A proline set among acidic loop residues marks this site on the target, a DUF6455 domain-containing protein from Roseivivax. The binder is an antibody Fv, numbered sequentially along each chain. All structures and binding effects here are computed predictions, not experimental observations.

Target sequence: MRPQPLGDPRRHLMRVRRMAKAIGADPAAARNSGVIEHAEWAEIVTRCRSCGAPERCDDWLDAHEESPDAMPGCLNARILEKLKP

Starting Fv: VH: EVQLQESGPSLVKPSQTLSLTCSVTGDSITNQFWSWIRKFPGNKLEYMGYISRRGRIQYHPSLKSRISITRDTSKNQYYLQLNSVTTEDTATYYCASLTKPVWGAGTTVTVSS VL: DIVLTQSPATLSVTPGDSVSLSCRASQSIYSALHWYQQKSHESPRLLIKYVDLLLSGIPSRFSGSGSGTDFTLSINSVETEDFGMYFCQQSDETPRTFGGGTKLEIK

In silico complex, binder last:
Amino acid sequence: MRPQPLGDPRRHLMRVRRMAKAIGADPAAARNSGVIEHAEWAEIVTRCRSCGAPERCDDWLDAHEESPDAMPGCLNARILEKLKP
Amino acid sequence: EVQLQESGPSLVKPSQTLSLTCSVTGDSITNQFWSWIRKFPGNKLEYMGYISRRGRIQYHPSLKSRISITRDTSKNQYYLQLNSVTTEDTATYYCASLTKPVWGAGTTVTVSS
Amino acid sequence: DIVLTQSPATLSVTPGDSVSLSCRASQSIYSALHWYQQKSHESPRLLIKYVDLLLSGIPSRFSGSGSGTDFTLSINSVETEDFGMYFCQQSDETPRTFGGGTKLEIK
């Protein structure tokens, strides 16, 4: 099986930001305080770009302006939990 | 420091409504997701439902027909009502935040004639 | 509903032993698996979020591993304060569910 091409970086950056906001994580504060480095942030975005369900993610984000948990199956659920204050 | 305290009756008769209050101090009730969890005899834990920061509700599907979770932001409290109880609802009831996990001490409710 | 099966039901150990507690999910829950401790007459305490993220104040002798359907909580060199009940809990799918628990007791 061949690897799938990565999704659009700008759209997936916005999906990561929307997911973080929905669950109460703050990536900007985490980057400013040194909780994550630039390379780690790039890994989060790249991991989101490898997601096989971007349209389901968009629908989920439209329906969940707040949620105690990330979307089921979100590849970044664990790392985004670390970005909560 | 966030603190949660359950209050309500310890004995309820079958077919009545179980009503519990969770008093929250150290944070605004609108800043977290707040839940009710119960522990049955035999150490089985069950999430009953939660109220979101915006006041949206999610219930356990098996309880949906008889459960109500509400809040009063002016009192910084949220509430559980469970209608039509049976002896199978005998449990220790906890209030808890979902995301910054703080739990109350729990209150034991016995459903008995 | 996602069923979490914990094994063994009881572990009897001597302080200083190292132990592993198992939690198996009835379907993949990815990494949405959390571990709680409950000692007698106390409310549950969250130890680990998302498989292996230790909460602040939890001793480093606790660790977690696994993904998908098979998860493990490990305690390296059990201390006397560690005896009690341990529950896994999933947050991948509504309703959120708990395992049946493992009792860690002194031998």

Binder residues carry a VH or VL label; unlabelled ones are the target's. The proline, Pro68, lies against VH Phe33, VH Tyr50, VH Leu98 and VH Thr99. Around it, Glu65, Glu66 and Asp69 pair with VH Arg54, VH Arg53 and VL Arg96, respectively. CDR-L1 reaches Gly73, and CDR-L2 rests on the helix bearing Arg78 and Glu81. Each variant is built on, and compared with, the best design so far, the incumbent.

In the presence of VL K49T and VL S91H, predicted binding is greatly diminished. VL Lys49, a framework residue, forms a salt bridge with Glu81 that threonine cannot make, while histidine adds bulk in CDR-L3 near Asp69. The variant has no reliable bound structure, so either could be responsible.

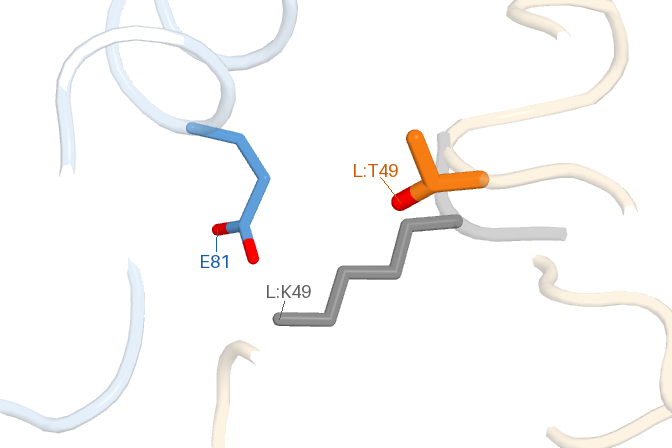
VL K49T beside Glu81, with the old side chain gray, the new one orange and the target blue. Only one of the repeated predictions is pictured each time, with dashes for its possible hydrogen bonds; the text follows the consensus of the predictions, so the two can differ.

If VH S52F, VH R53L and VL Y50T are introduced, the computed verdict is severe impairment. In the incumbent's CDR-H2, VH Ser52 hydrogen-bonds to Glu66 and VH Arg53 pairs with it, while VL Tyr50 covers the helix. The new contacts are uncertain, but hydrophobic side chains beside a carboxylate and a missing ring on the helix are plausible costs.

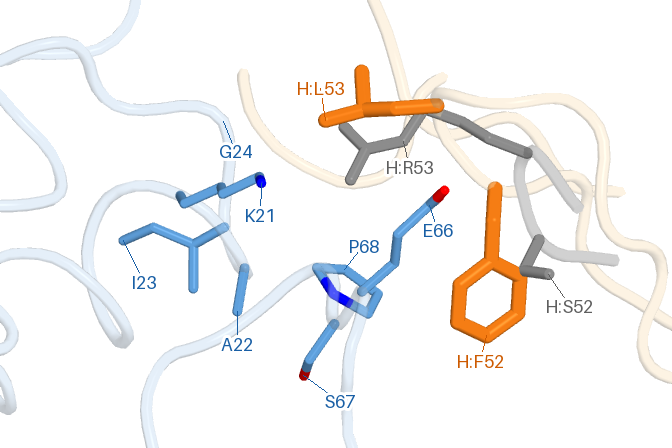
VH S52F and VH R53L near Ala22, Glu66, Ser67 and Pro68.

With VH Y50R, VL K49L and VL S91T, predicted affinity falls steeply. The swaps take an aromatic ring from Pro68, remove the charge facing Glu81 and put a branched side chain near Asp69. The variant cannot be placed with confidence, which leaves their shares unresolved.

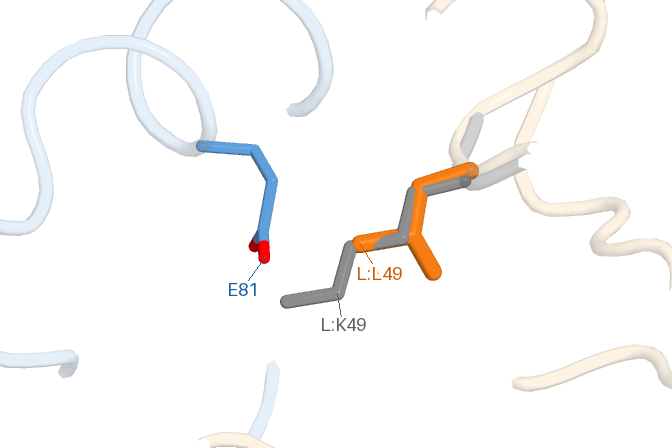
VL K49L beside Glu81, overlaid on the incumbent's pose.

The modelled outcome for VL L53I with VL S91V is a loss. In CDR-L2, leucine lies across Arg78, Glu81 and Lys82; isoleucine, branching closer to the backbone, misses Glu81. Valine now meets Asp69 and VL Tyr50 gains a hydrogen bond to it, but VH Arg53 loses its packing against Glu66. The new contacts apparently do not cover the cost.

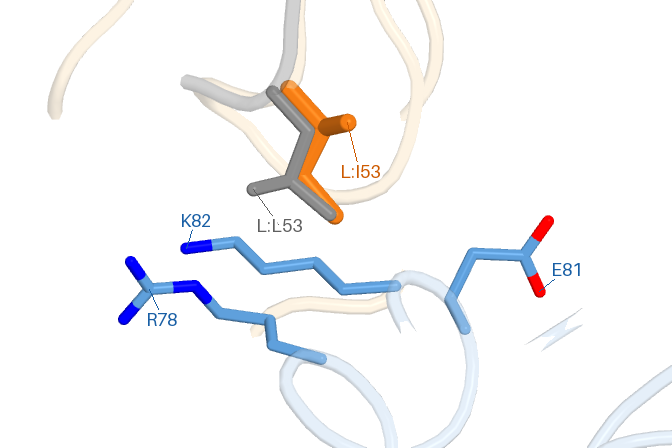
VL L53I with Arg78, Glu81 and Lys82.

In the presence of VH R53H, VL Y30L and VL K49G, modelled binding appears much weaker. The side chains that pair with Glu66 and Glu81 go, along with the ring over Gly73, and glycine may also loosen the framework. No dependable complex emerges to separate these effects.

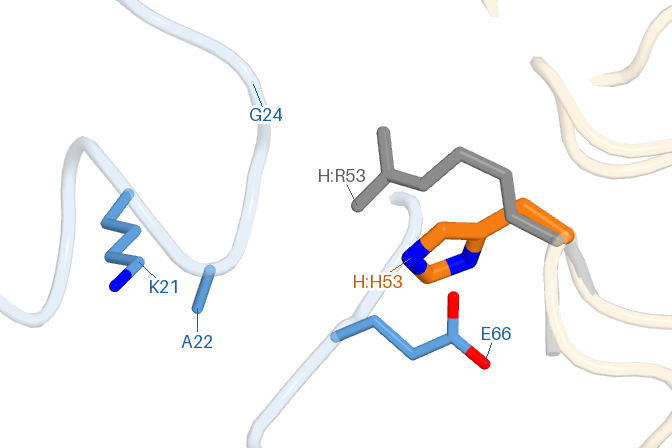
VH R53H near Ala22 and Glu66, overlaid on the incumbent's pose.

If VL L53T and VL S91Q go in, the prediction is a large impairment. Threonine offers the helix less hydrocarbon than leucine, and glutamine may crowd a spot where serine only grazes Asp69. Both readings are tentative, since the variant finds no convincing placement.

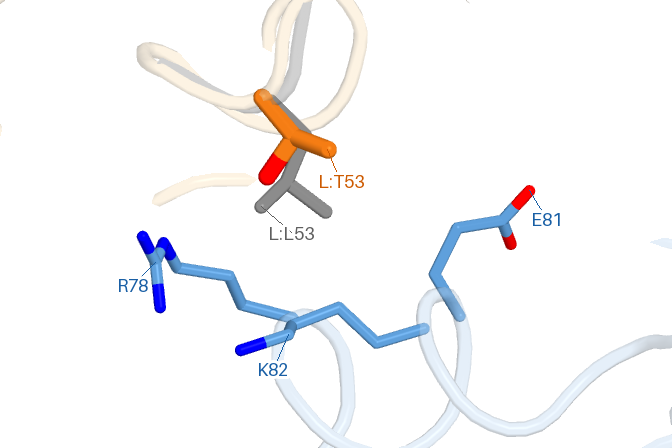
VL L53T with Arg78, Glu81 and Lys82, overlaid on the incumbent's pose.

With VH P101H and VL D52S, predicted affinity rises. In CDR-L2, the salt bridge to Arg78 gives way to a serine hydrogen bond. In CDR-H3, histidine brushes Glu81 where proline has no lasting contact. VL Lys49 also gains a salt bridge to Asp69, and VL Tyr50 a backbone hydrogen bond to Arg78, suggesting that the region seats better as a whole. Neither swap can claim the credit alone, and both pass into the new incumbent.

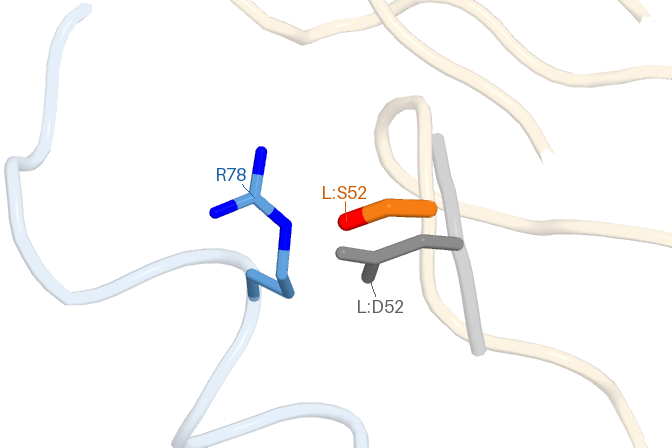
VL D52S beside Arg78.

The computed outcome for VH R54Y, VL Y30K and VL Y50N, set against that incumbent, is a loss. The new tyrosine stays against Glu65 and Glu66 but gives up the salt bridge and backbone hydrogen bond there. The lysine brings a like charge near the target's Arg56, and the asparagine keeps Arg78 while letting go of Ala77 and Glu81. VL Lys49 loses its bridge to Glu81, though it escapes Lys84. New links from VH Arg56 to Glu65 and VH Lys100 to Pro85 seem not to compensate.

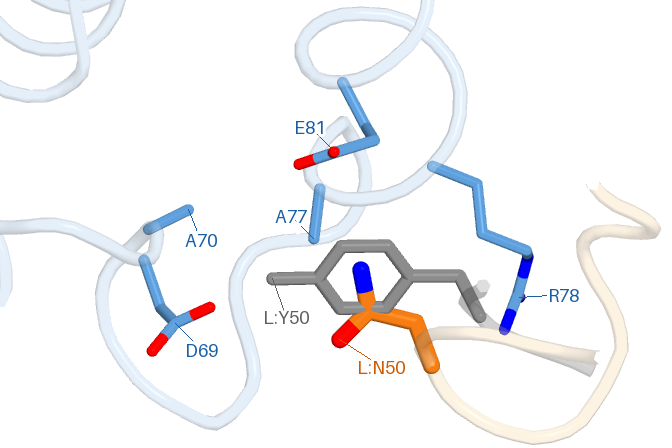
VL Y50N with Asp69, Ala70, Ala77, Arg78 and Glu81.

In the presence of VL S31W and VL K49N, predicted binding is diminished. In CDR-L1, tryptophan spreads over Gly73, Leu75 and Arg78, where serine hardly reaches the target. Asparagine hydrogen-bonds to Glu81, but the lysine's salt bridges to Asp69 and Glu81 are gone. Losing that charge between acids is the likelier cost, even with the repulsion from Lys84 relieved.

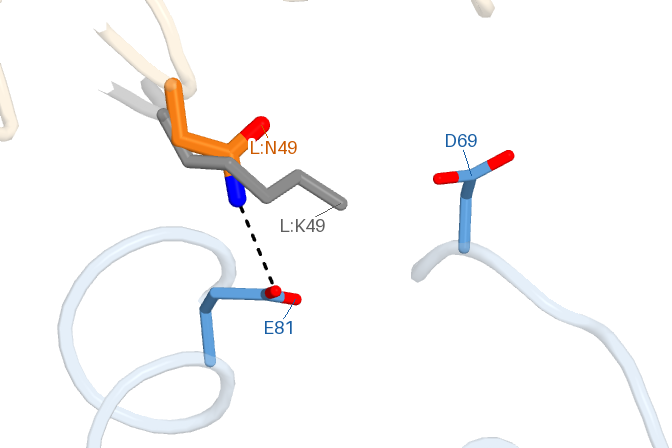
VL K49N with Asp69 and Glu81.

If VH F33W, VL S31R and VL S91D are introduced, the modelled verdict is heavy impairment. VH Phe33, in CDR-H1, fits along Glu66, Ser67 and Pro68, where an indole may be too large. The other swaps risk setting arginine by Arg78 and aspartate by Asp69. Without a trustworthy structure, these remain suspicions.

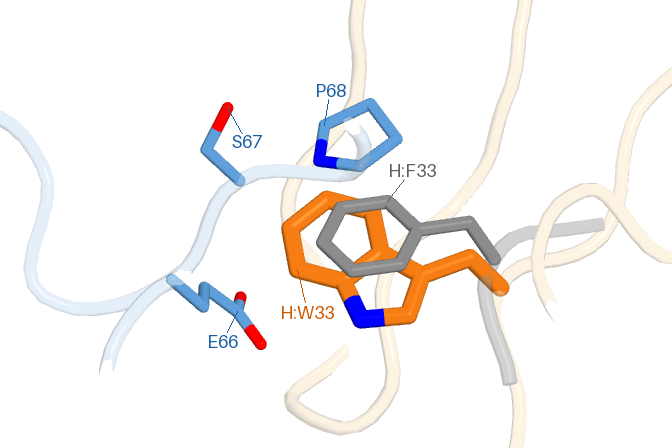
VH F33W with Glu66, Ser67 and Pro68, overlaid on the incumbent's pose.

With VH R53P and VL D92A, computed affinity rises. Proline only skims Glu66, surrendering the arginine's salt bridge and its hydrogen bond to the Ala22 backbone. In CDR-L3, alanine touches Pro72 lightly, as aspartate does, and elsewhere VH Lys100 gains a hydrogen bond to the Pro85 backbone. The contacts explain the gain poorly; proline may stiffen CDR-H2, or shedding an acid may suit this acidic loop. Both swaps are carried forward.

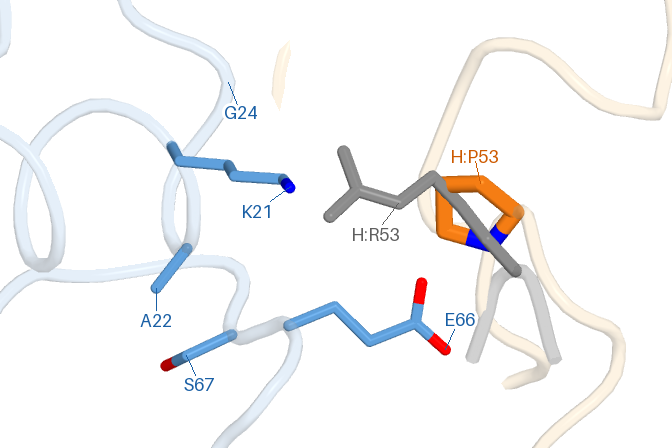
VH R53P near Ala22, Glu66 and Ser67.

The predicted outcome for VL Y30F with VL S31W is a wash. Phenylalanine covers Pro72 and Gly73 just as tyrosine does. Tryptophan, replacing a serine with no stable contact, lies along Gly73, Cys74 and Leu75 and hydrogen-bonds to the Cys74 backbone. Why the added surface earns nothing is unclear, and the incumbent stands.

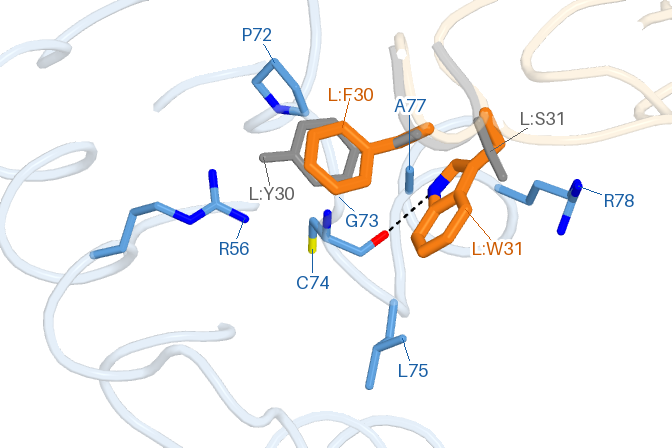
VL Y30F and VL S31W along Pro72, Gly73, Cys74 and Leu75.

In the presence of VH P53G, VL L53I and VL R96Y, computed binding is sharply diminished. Tyrosine reduces the CDR-L3 salt bridge with Asp69 to a hydrogen bond, isoleucine again misses Glu81, and glycine loses touch with Glu66. Hydrogen bonds also lapse from VH Arg54 to Glu66, VH Lys100 to Pro85 and VH His101 to Glu81, which suggests loosening across the interface.

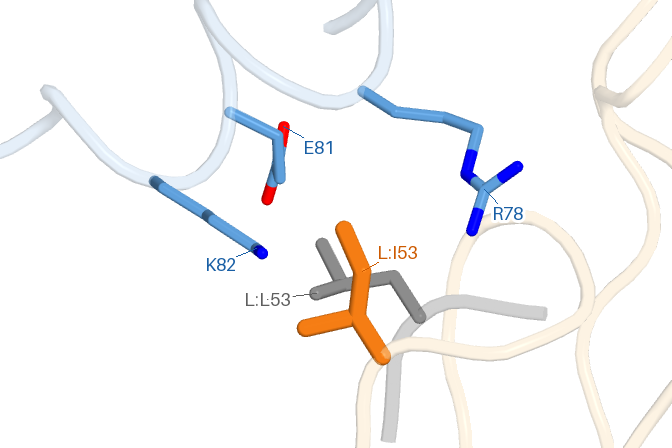
VL L53I beside Arg78, Glu81 and Lys82.

If VH L98I, VH H101S and VL Y50E are introduced, the expected result is impaired binding. Isoleucine preserves the contact with Pro68, so suspicion falls on the changes around Glu81. Serine drops the histidine's hydrogen bond to it, and glutamate puts a negative charge nearby while losing the tyrosine's packing there and its hydrogen bond to the Ala70 backbone.

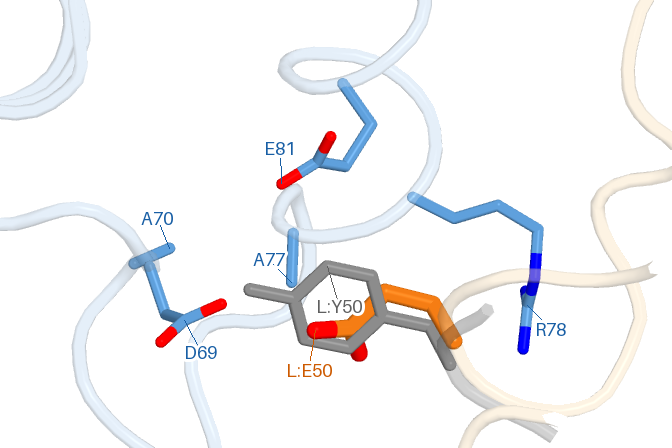
VL Y50E with Asp69, Ala70, Ala77, Arg78 and Glu81.

With VL Y30F, VL S31W and VL A32S, modelled affinity rises. The aromatics repeat their earlier contacts from Pro72 to Leu75, and serine just reaches Pro72, where alanine makes no consistent contact. Since the aromatic pair alone is neutral, the serine tips the balance in this setting. So light a touch hardly explains that, and it may instead help position CDR-L1. All three swaps join the incumbent.

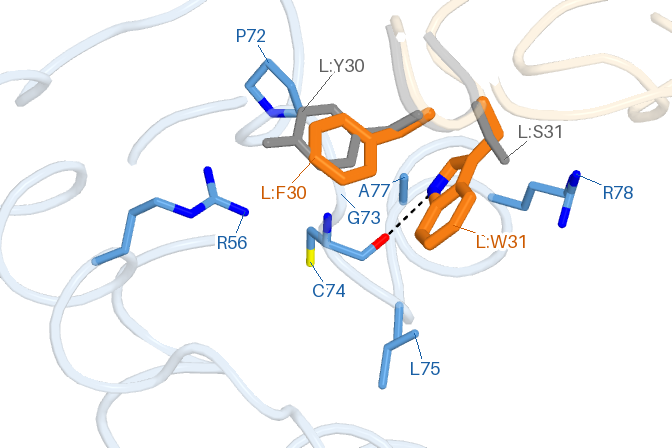
VL Y30F and VL S31W with Pro72, Gly73, Cys74, Leu75 and Arg78.

The computed outcome for VH R54K with VH R56N is a wash. Lysine keeps the arginine's salt bridge to Glu65 and backbone hydrogen bond to Glu66. Asparagine exchanges the other CDR-H2 bridge to Glu65 for a hydrogen bond to Glu66, and VH Ser52 settles against Glu66. The trade looks even, and the incumbent stays.

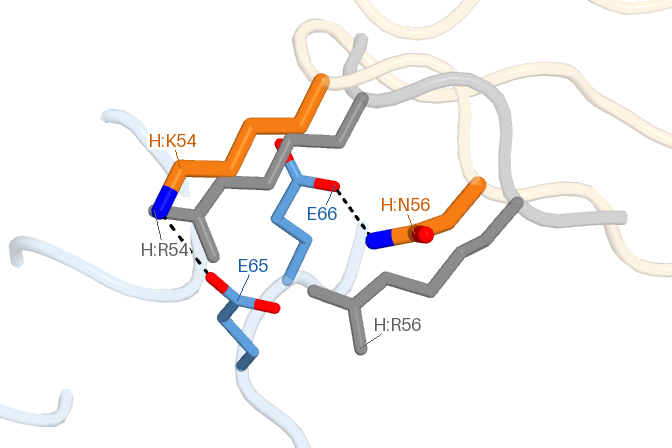
VH R54K and VH R56N with Glu65 and Glu66.

In the presence of VH R54K, VH R56K and VH L98I, predicted binding appears essentially unaffected. VH Lys54 again does the arginine's job, whereas VH Lys56 loses Glu65 and merely grazes Glu66. Isoleucine holds Pro68, and VH Ser52 again closes on Glu66. A cation at VH 54 seems sufficient for Glu65, and the incumbent is retained.

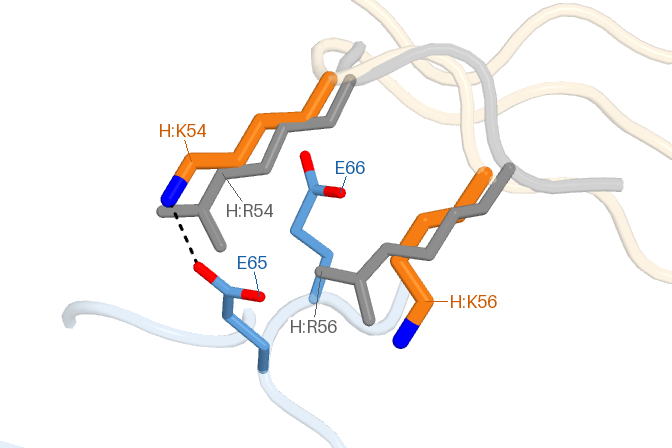
VH R54K and VH R56K with Glu65 and Glu66.

The best design overall thus carries R53P and P101H in VH, with Y30F, S31W, A32S, D52S and D92A in VL. It is predicted to bind far better than the starting Fv, through a confidently modelled interface.

Its sequence: VH: EVQLQESGPSLVKPSQTLSLTCSVTGDSITNQFWSWIRKFPGNKLEYMGYISPRGRIQYHPSLKSRISITRDTSKNQYYLQLNSVTTEDTATYYCASLTKHVWGAGTTVTVSS VL: DIVLTQSPATLSVTPGDSVSLSCRASQSIFWSLHWYQQKSHESPRLLIKYVSLLLSGIPSRFSGSGSGTDFTLSINSVETEDFGMYFCQQSAETPRTFGGGTKLEIK

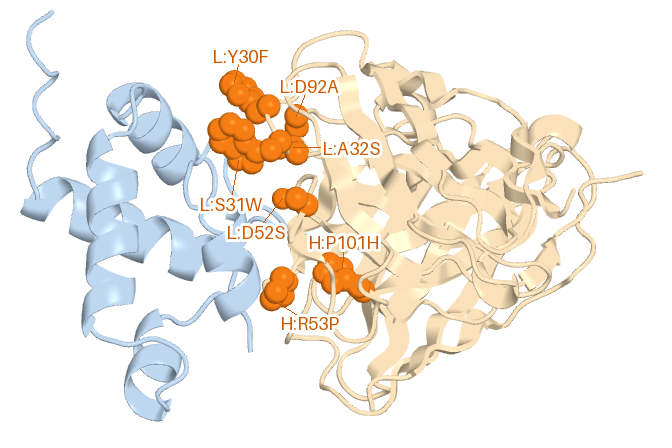
The whole final complex, with the target pale blue, the binder pale orange and side chains that differ from the start as orange spheres.

For this target, the predictions favor a hydrophobic cradle around Pro68, flanked by positive charges. VH Phe33 and VH Tyr50 supply the rings, and either leucine or isoleucine appears to serve at VH 98. Glu65 takes arginine or lysine at VH 54, Glu66 a hydrogen bond from VH Ser52, and Asp69 the charge of VL Arg96. VL Lys49 spans Asp69 and Glu81, with VH His101 also bonding to the latter. Along the helix, the favored set is VL Tyr50, a small polar VL Ser52 and VL Leu53. The stretch from Pro72 to Leu75 suits aromatics at VL 30 and 31 when VL Ser32 accompanies them.

Some salt bridges are expendable, since those of VH Arg53 and VL Asp52 disappear in variants with better predicted binding. Because the swaps come in groups, the warnings are inferences too: the predictions argue against neutralizing VL Lys49 or VL Arg96, removing the ring of VL Tyr50, putting a beta-branched residue at VL 53, or enlarging VL Ser91 beside Asp69.